Q: The target is protein unc-45 homolog A, with this sequence: MSQDSSALREEGNNHFKAGDVQQALTCYTKALKISDCPSESAVLYRNRSACYLKLEDYTKAEEDATKSLDVDPGDIKARFRRAQALQKLGRLDQAFMDVQKCAQLEPKNKAFQDLLRQLGAQIQQKATQLSSTDSRVQQMFKLLLDSSAPIADRQKAAQNLVVLSREDAGAEQIFRNDGVKLLQNLLESKQEELILSALRTLVGLCTGHQSRTEFGHP

The starting minibinder is: MSRREELAQRVQALLDTGKPTPVGREMLEEAQEPLHNSPGLPEERQQWIYSFLEVLIRMLEKEVAAAS

Where do they meet?

A: On a mostly helical target surface, where hydrophobic F175, L183, L187, I195, L196, L199, L202 and V203 lie alongside charged E172, E192 and R200. The binder faces it with its second and third helices. It has 68 residues, so all higher numbers belong to the target. Every structure and binding effect here comes from computation, not measurement.

Q: The first step is L56->E. Is that a predicted improvement in binding?

A: No, a large regression. L56, on the third helix, rests against L187 and L199, while the glutamate variant cannot be placed reliably on the target. Burying a charge between leucines is probably too costly. The starting design remains the incumbent.

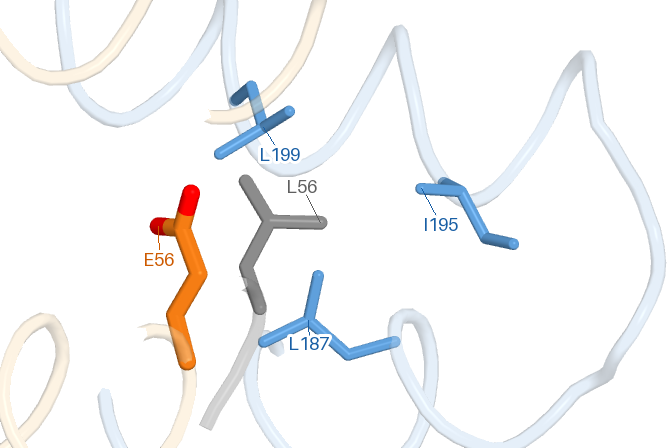
L56->E near L187, I195 and L199, with the old side chain gray, the new one orange and target residues blue. Each close-up shows one of several predicted models, with close polar atoms joined by dashes; the text goes by what most predictions agree on, which may be fewer bonds.

Q: Is E26->S with R45->Y an upgrade or a downgrade?

A: A predicted downgrade. E26, on the second helix, lies against L196 and forms a salt bridge with R200. R45, on the third, pairs with E172 and touches F175. Serine and tyrosine lose both bridges and only graze L196 and F175, respectively. Either loss could matter.

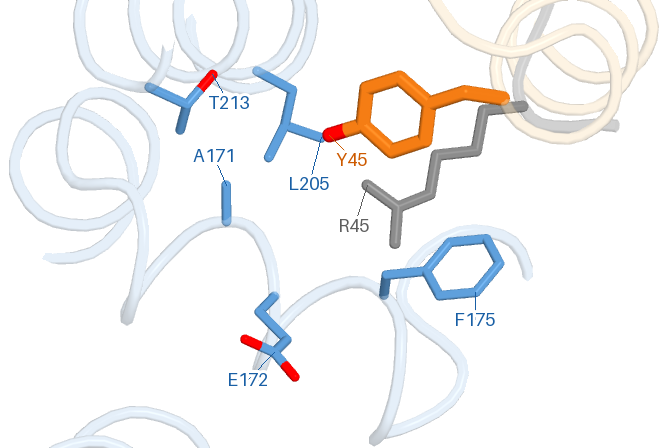
R45->Y beside E172, F175 and L205.

Q: Does M27->V with P34->M strengthen binding?

A: No, predicted binding gets much weaker. On the second helix, M27 spans E192, I195, L196 and L199, while P34 meets L202 and V203. The variant has no dependable pose. Valine may be too short or methionine too long, but their effects cannot be separated.

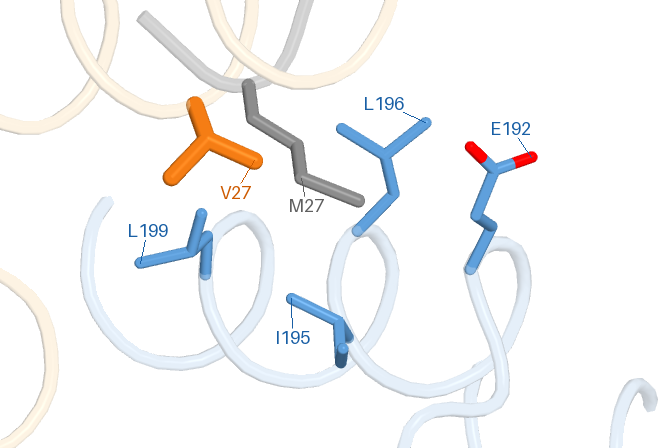
M27->V among E192, I195, L196 and L199.

Q: Does M27->S with R45->A represent an improvement?

A: No, a large regression in the model. Serine gives up methionine's broad hydrophobic contact and merely brushes L196. Alanine leaves E172 and F175, touching F215 instead. Binder E63 also comes near the like-charged E192. Losing methionine is a plausible cause, though not an isolated one.

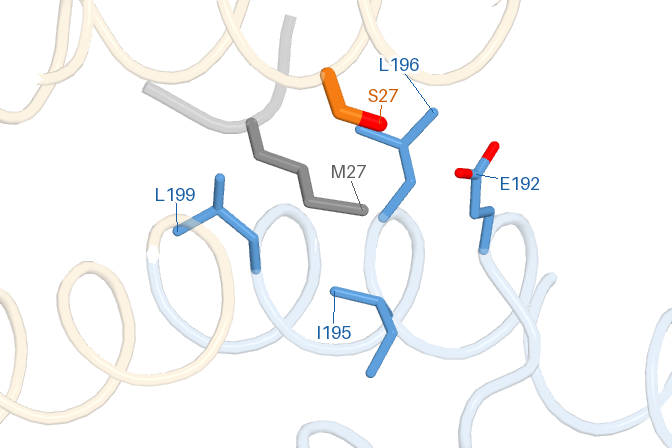
M27->S facing E192, I195, L196 and L199.

Q: Is R45->W alone an upgrade or a downgrade?

A: Neither; a predicted sideways move, so the incumbent stays. Tryptophan keeps the F175 contact without the E172 salt bridge. Binder W48 loses touch with F175 and L205, while V23 and E30 pack more closely on the target. That bridge appears dispensable, at least with a large ring in its place.

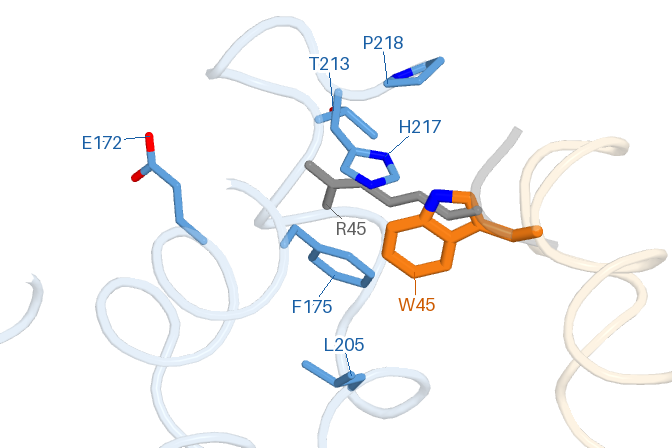
R45->W near E172, F175 and T213.

Q: Does M27->R strengthen binding?

A: No, binding is predicted to weaken greatly, and no trustworthy pose emerges. Arginine has length, but would bring a charge to I195, L196 and L199. Taken with valine and serine, this suggests that the position needs both reach and hydrophobicity.

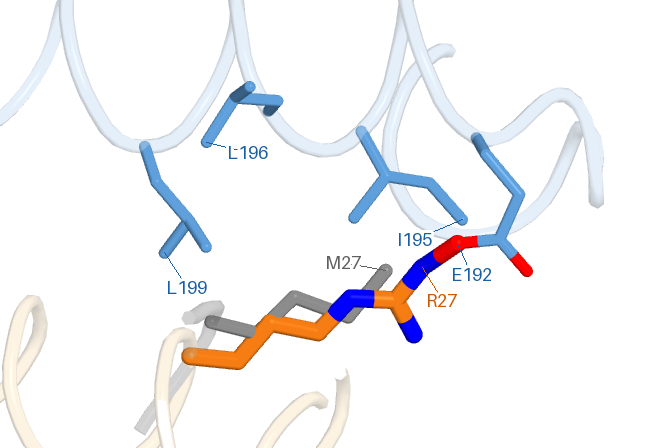
M27->R beside E192, I195, L196 and L199.

Q: Is V23->E with R45->E an improvement?

A: No, a predicted regression. V23, on the second helix, sits against E192, so glutamate there puts two negative charges together. Binder E26 also ends up near E192. E45 keeps F175 and trades the E172 bridge for one with R212. Repulsion around E192 is a reasonable suspect, although both replacements may contribute.

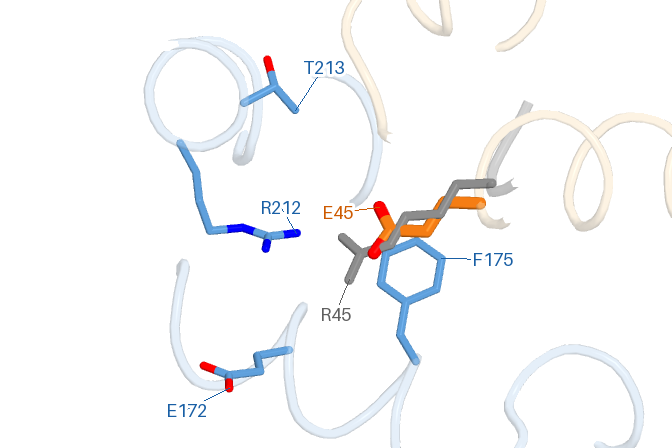
R45->E with E172, F175 and R212.

Q: Is I49->L an upgrade or a downgrade?

A: A predicted upgrade, and the new incumbent. Both side chains, on the third helix, only skim L202 and C206, so their own contacts don't explain it. Elsewhere, binder T21 gains a hydrogen bond to E192, V23 reaches L196, and R45 gives up E172 and bonds to the backbone of L205. Leucine, which favors helices more than isoleucine does, may let the binder settle differently.

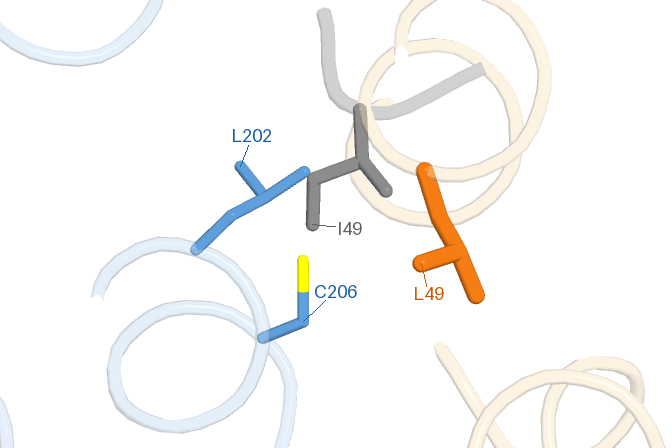
I49->L next to L202 and C206.

Q: Does adding S51->D and M59->K strengthen binding?

A: Yes, the model has it strengthening, and both join L49 in the incumbent. On the third helix, aspartate grazes Q184 as serine does, and lysine lies against I195 as methionine does, presumably through its hydrocarbon stem. These unchanged contacts explain little, and neither replacement can take the credit alone.

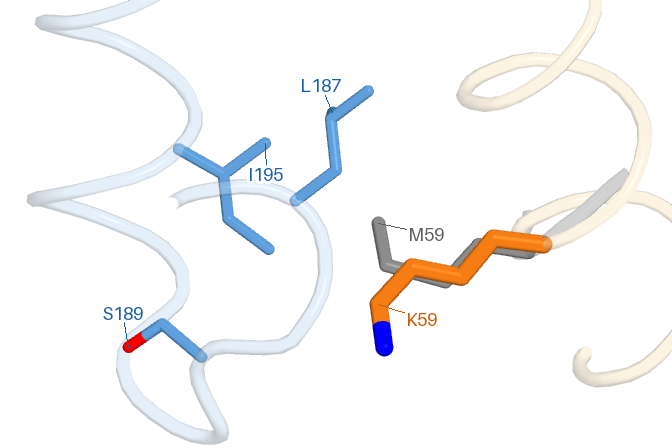
M59->K near L187, S189 and I195.

Q: Is L49->E an improvement?

A: No, a large predicted regression. Glutamate touches L202 and C206 as lightly as leucine does, but T21 no longer packs against E192, V23 leaves L196, and R45 loses a hydrogen bond to the backbone of C206. Even light contact may put a charge in unfavorably nonpolar surroundings.

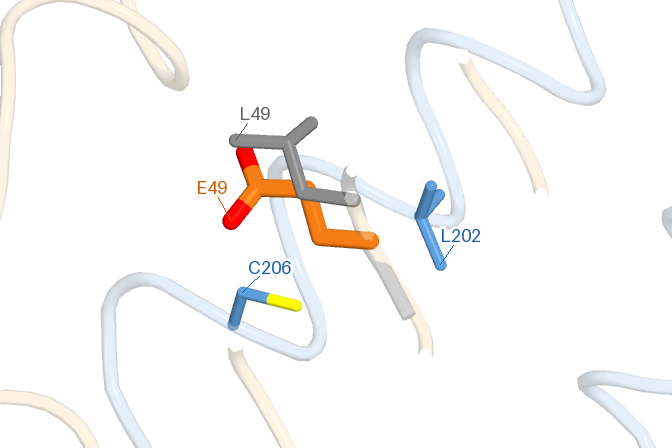
L49->E beside L202 and C206.

Q: Is T21->R with F52->V an upgrade or a downgrade?

A: A downgrade, by prediction, with a shifted pose. In a binder loop, arginine turns threonine's hydrogen bond with E192 into a salt bridge. On the third helix, F52 nestles among L183, Q184, L187, A198, L199 and L202, whereas valine reaches only V180, L183 and L202. The new bridge may not repay the lost packing.

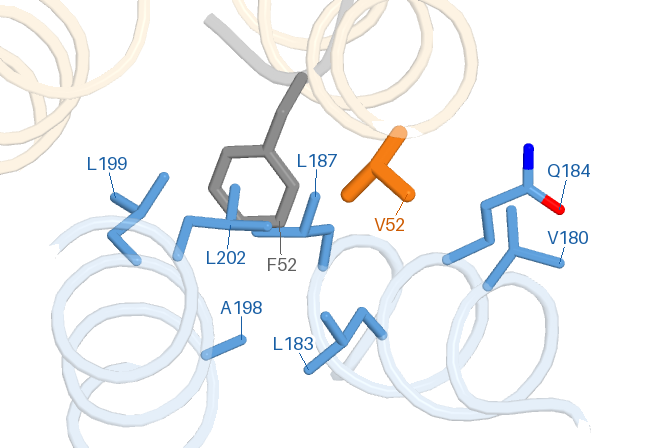
F52->V among V180, L183, L187, L199 and L202.

Q: Does L56->F with E63->K strengthen binding?

A: No, computed binding gets much weaker. Phenylalanine keeps leucine's L187 contact and adds I195. Lysine, further along the third helix, removes a repulsion with E192 but hardly touches it. Both sound helpful, yet T21 loses packing with E192 and E26 with L196. The ring might disturb the fit, though the pair leaves the cause open.

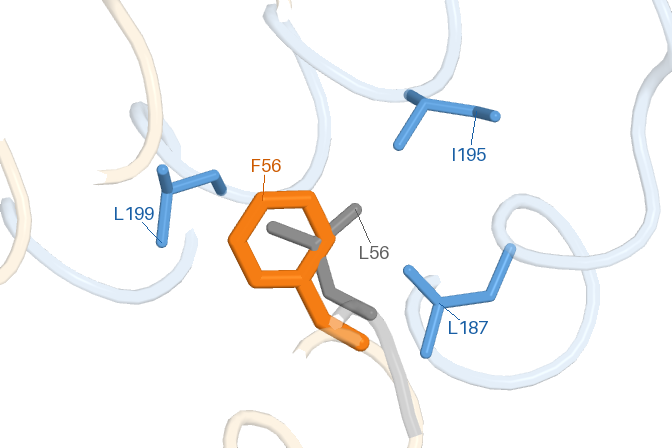
L56->F against L187, I195 and L199.

Q: Is L56->Y alone an improvement?

A: No, a predicted regression. Tyrosine also adds I195 to the L187 contact, while K59 loses I195 and M27 exchanges E192 for L199. Alongside glutamate and phenylalanine, this suggests a space suited to a medium-sized aliphatic side chain.

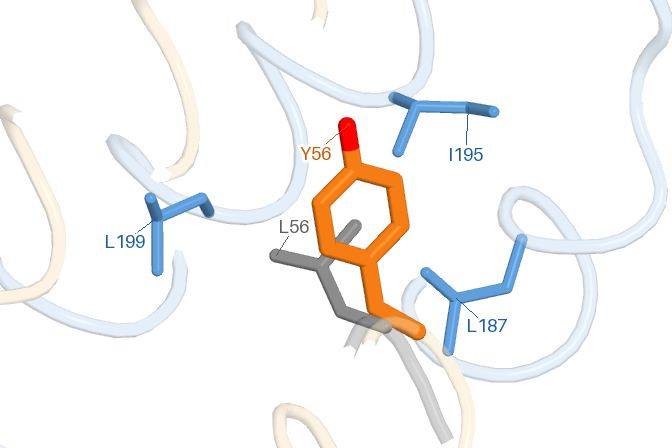
L56->Y near L187, I195 and L199.

Q: Is F52->G an upgrade or a downgrade?

A: A large downgrade in the prediction. Without the ring, the position has only faint contact with L187 and L202, and both V23 and E26 come away from L196. Glycine probably leaves a cavity and loosens the helix. Like the valine variant, it points to a need for hydrophobic bulk.

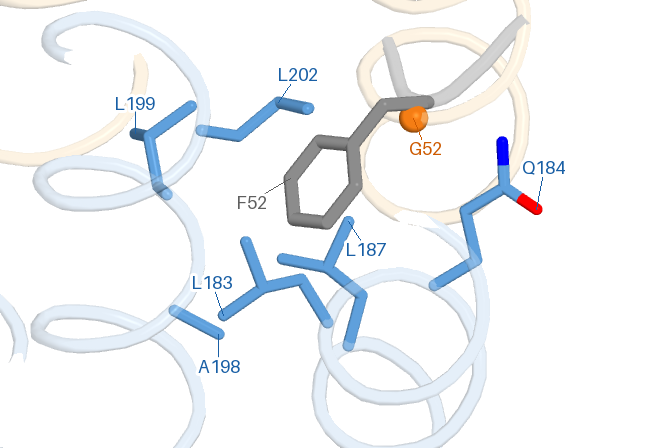
F52->G facing L183, L187, A198, L199 and L202.

Q: Does G24->A with E30->R strengthen binding?

A: No, it is expected to get much weaker. On the second helix, G24 just brushes E192, and alanine makes no lasting target contact. Arginine replaces the E30 salt bridge to R200 with a meeting of positive charges, and E26 loses its own bridge to R200. The damage cannot be assigned to one replacement.

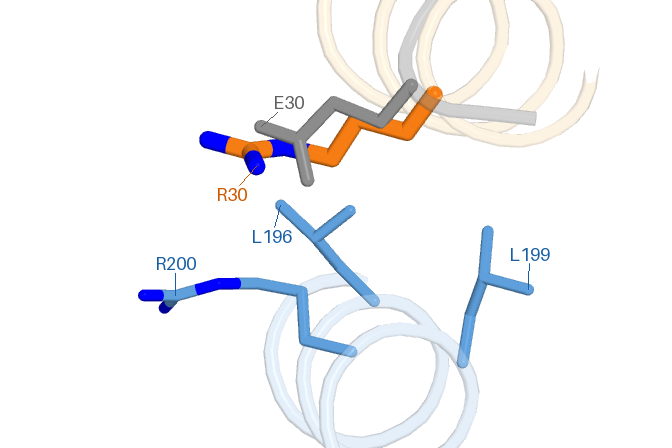
E30->R beside L196, L199 and R200.

Q: Is P34->V an improvement?

A: Yes, a predicted improvement, and it joins the incumbent. Here proline touches V203, while valine reaches both L202 and V203. The pose shifts, bringing M27 and E30 onto L199 and taking T21 off E192. Valine may help through added packing and by supplying the backbone NH that proline lacks within a helix.

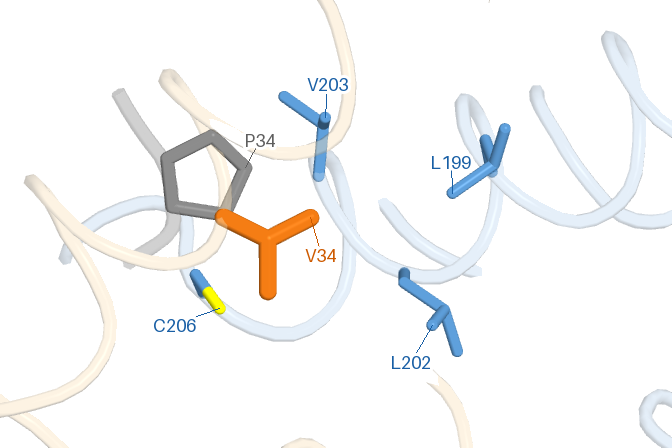
P34->V near L199, L202, V203 and C206, with the old binder overlaid on the new pose.

Q: On that incumbent, is E30->R alone an upgrade or a downgrade?

A: Neither; a sideways move in the model, so E30 stays. Arginine gives up R200 but keeps L199 and adds V203, perhaps offsetting the lost bridge with its long stem. The earlier large drop could therefore reflect G24->A, the earlier pose, or the combination.

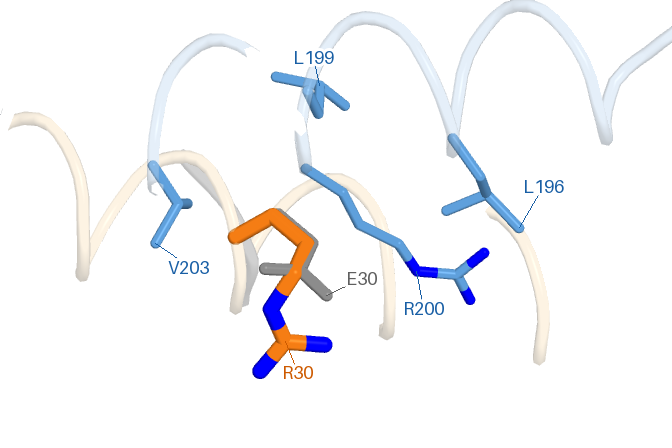
E30->R among L196, L199, R200 and V203.

Q: Which design is best overall?

A: The one carrying I49->L, S51->D, M59->K and P34->V. It is predicted to bind far better than the start, with a confidently modelled interface. Its sequence is: MSRREELAQRVQALLDTGKPTPVGREMLEEAQEVLHNSPGLPEERQQWLYDFLEVLIRKLEKEVAAAS

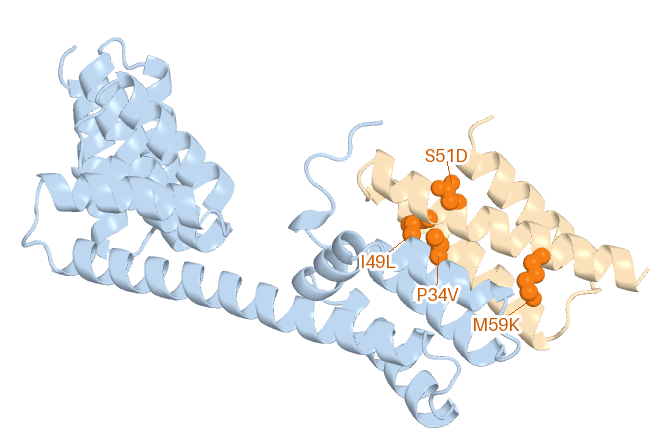
The whole final complex, with the target pale blue, the binder pale orange and side chains differing from the start as orange spheres.

Q: What does this target want from a binder?

A: The predictions favor well-fitted hydrophobic side chains at the center. That means long, uncharged M27 across I195, L196 and L199, bulky F52 among L183, L187, A198, L199 and L202, and leucine at 56 against L187 and L199. They also favor L49 and V34 beside L202, and D51 and K59 as a pair.

Around that core, V23 meets E192 and L196, W48 covers F175 and V180, E26 and E30 pair with R200, and R45 pairs with E172. The bridges from 30 and 45 look negotiable, since a large side chain that keeps nonpolar contact can substitute at either with little predicted change.

The predictions argue against arginine at 27, glutamate at 49 or 56, tyrosine at 56 and glycine at 52. Less certainly, because the evidence comes from paired replacements, they discourage shortening 27, phenylalanine at 56 and an acid at 23 facing E192.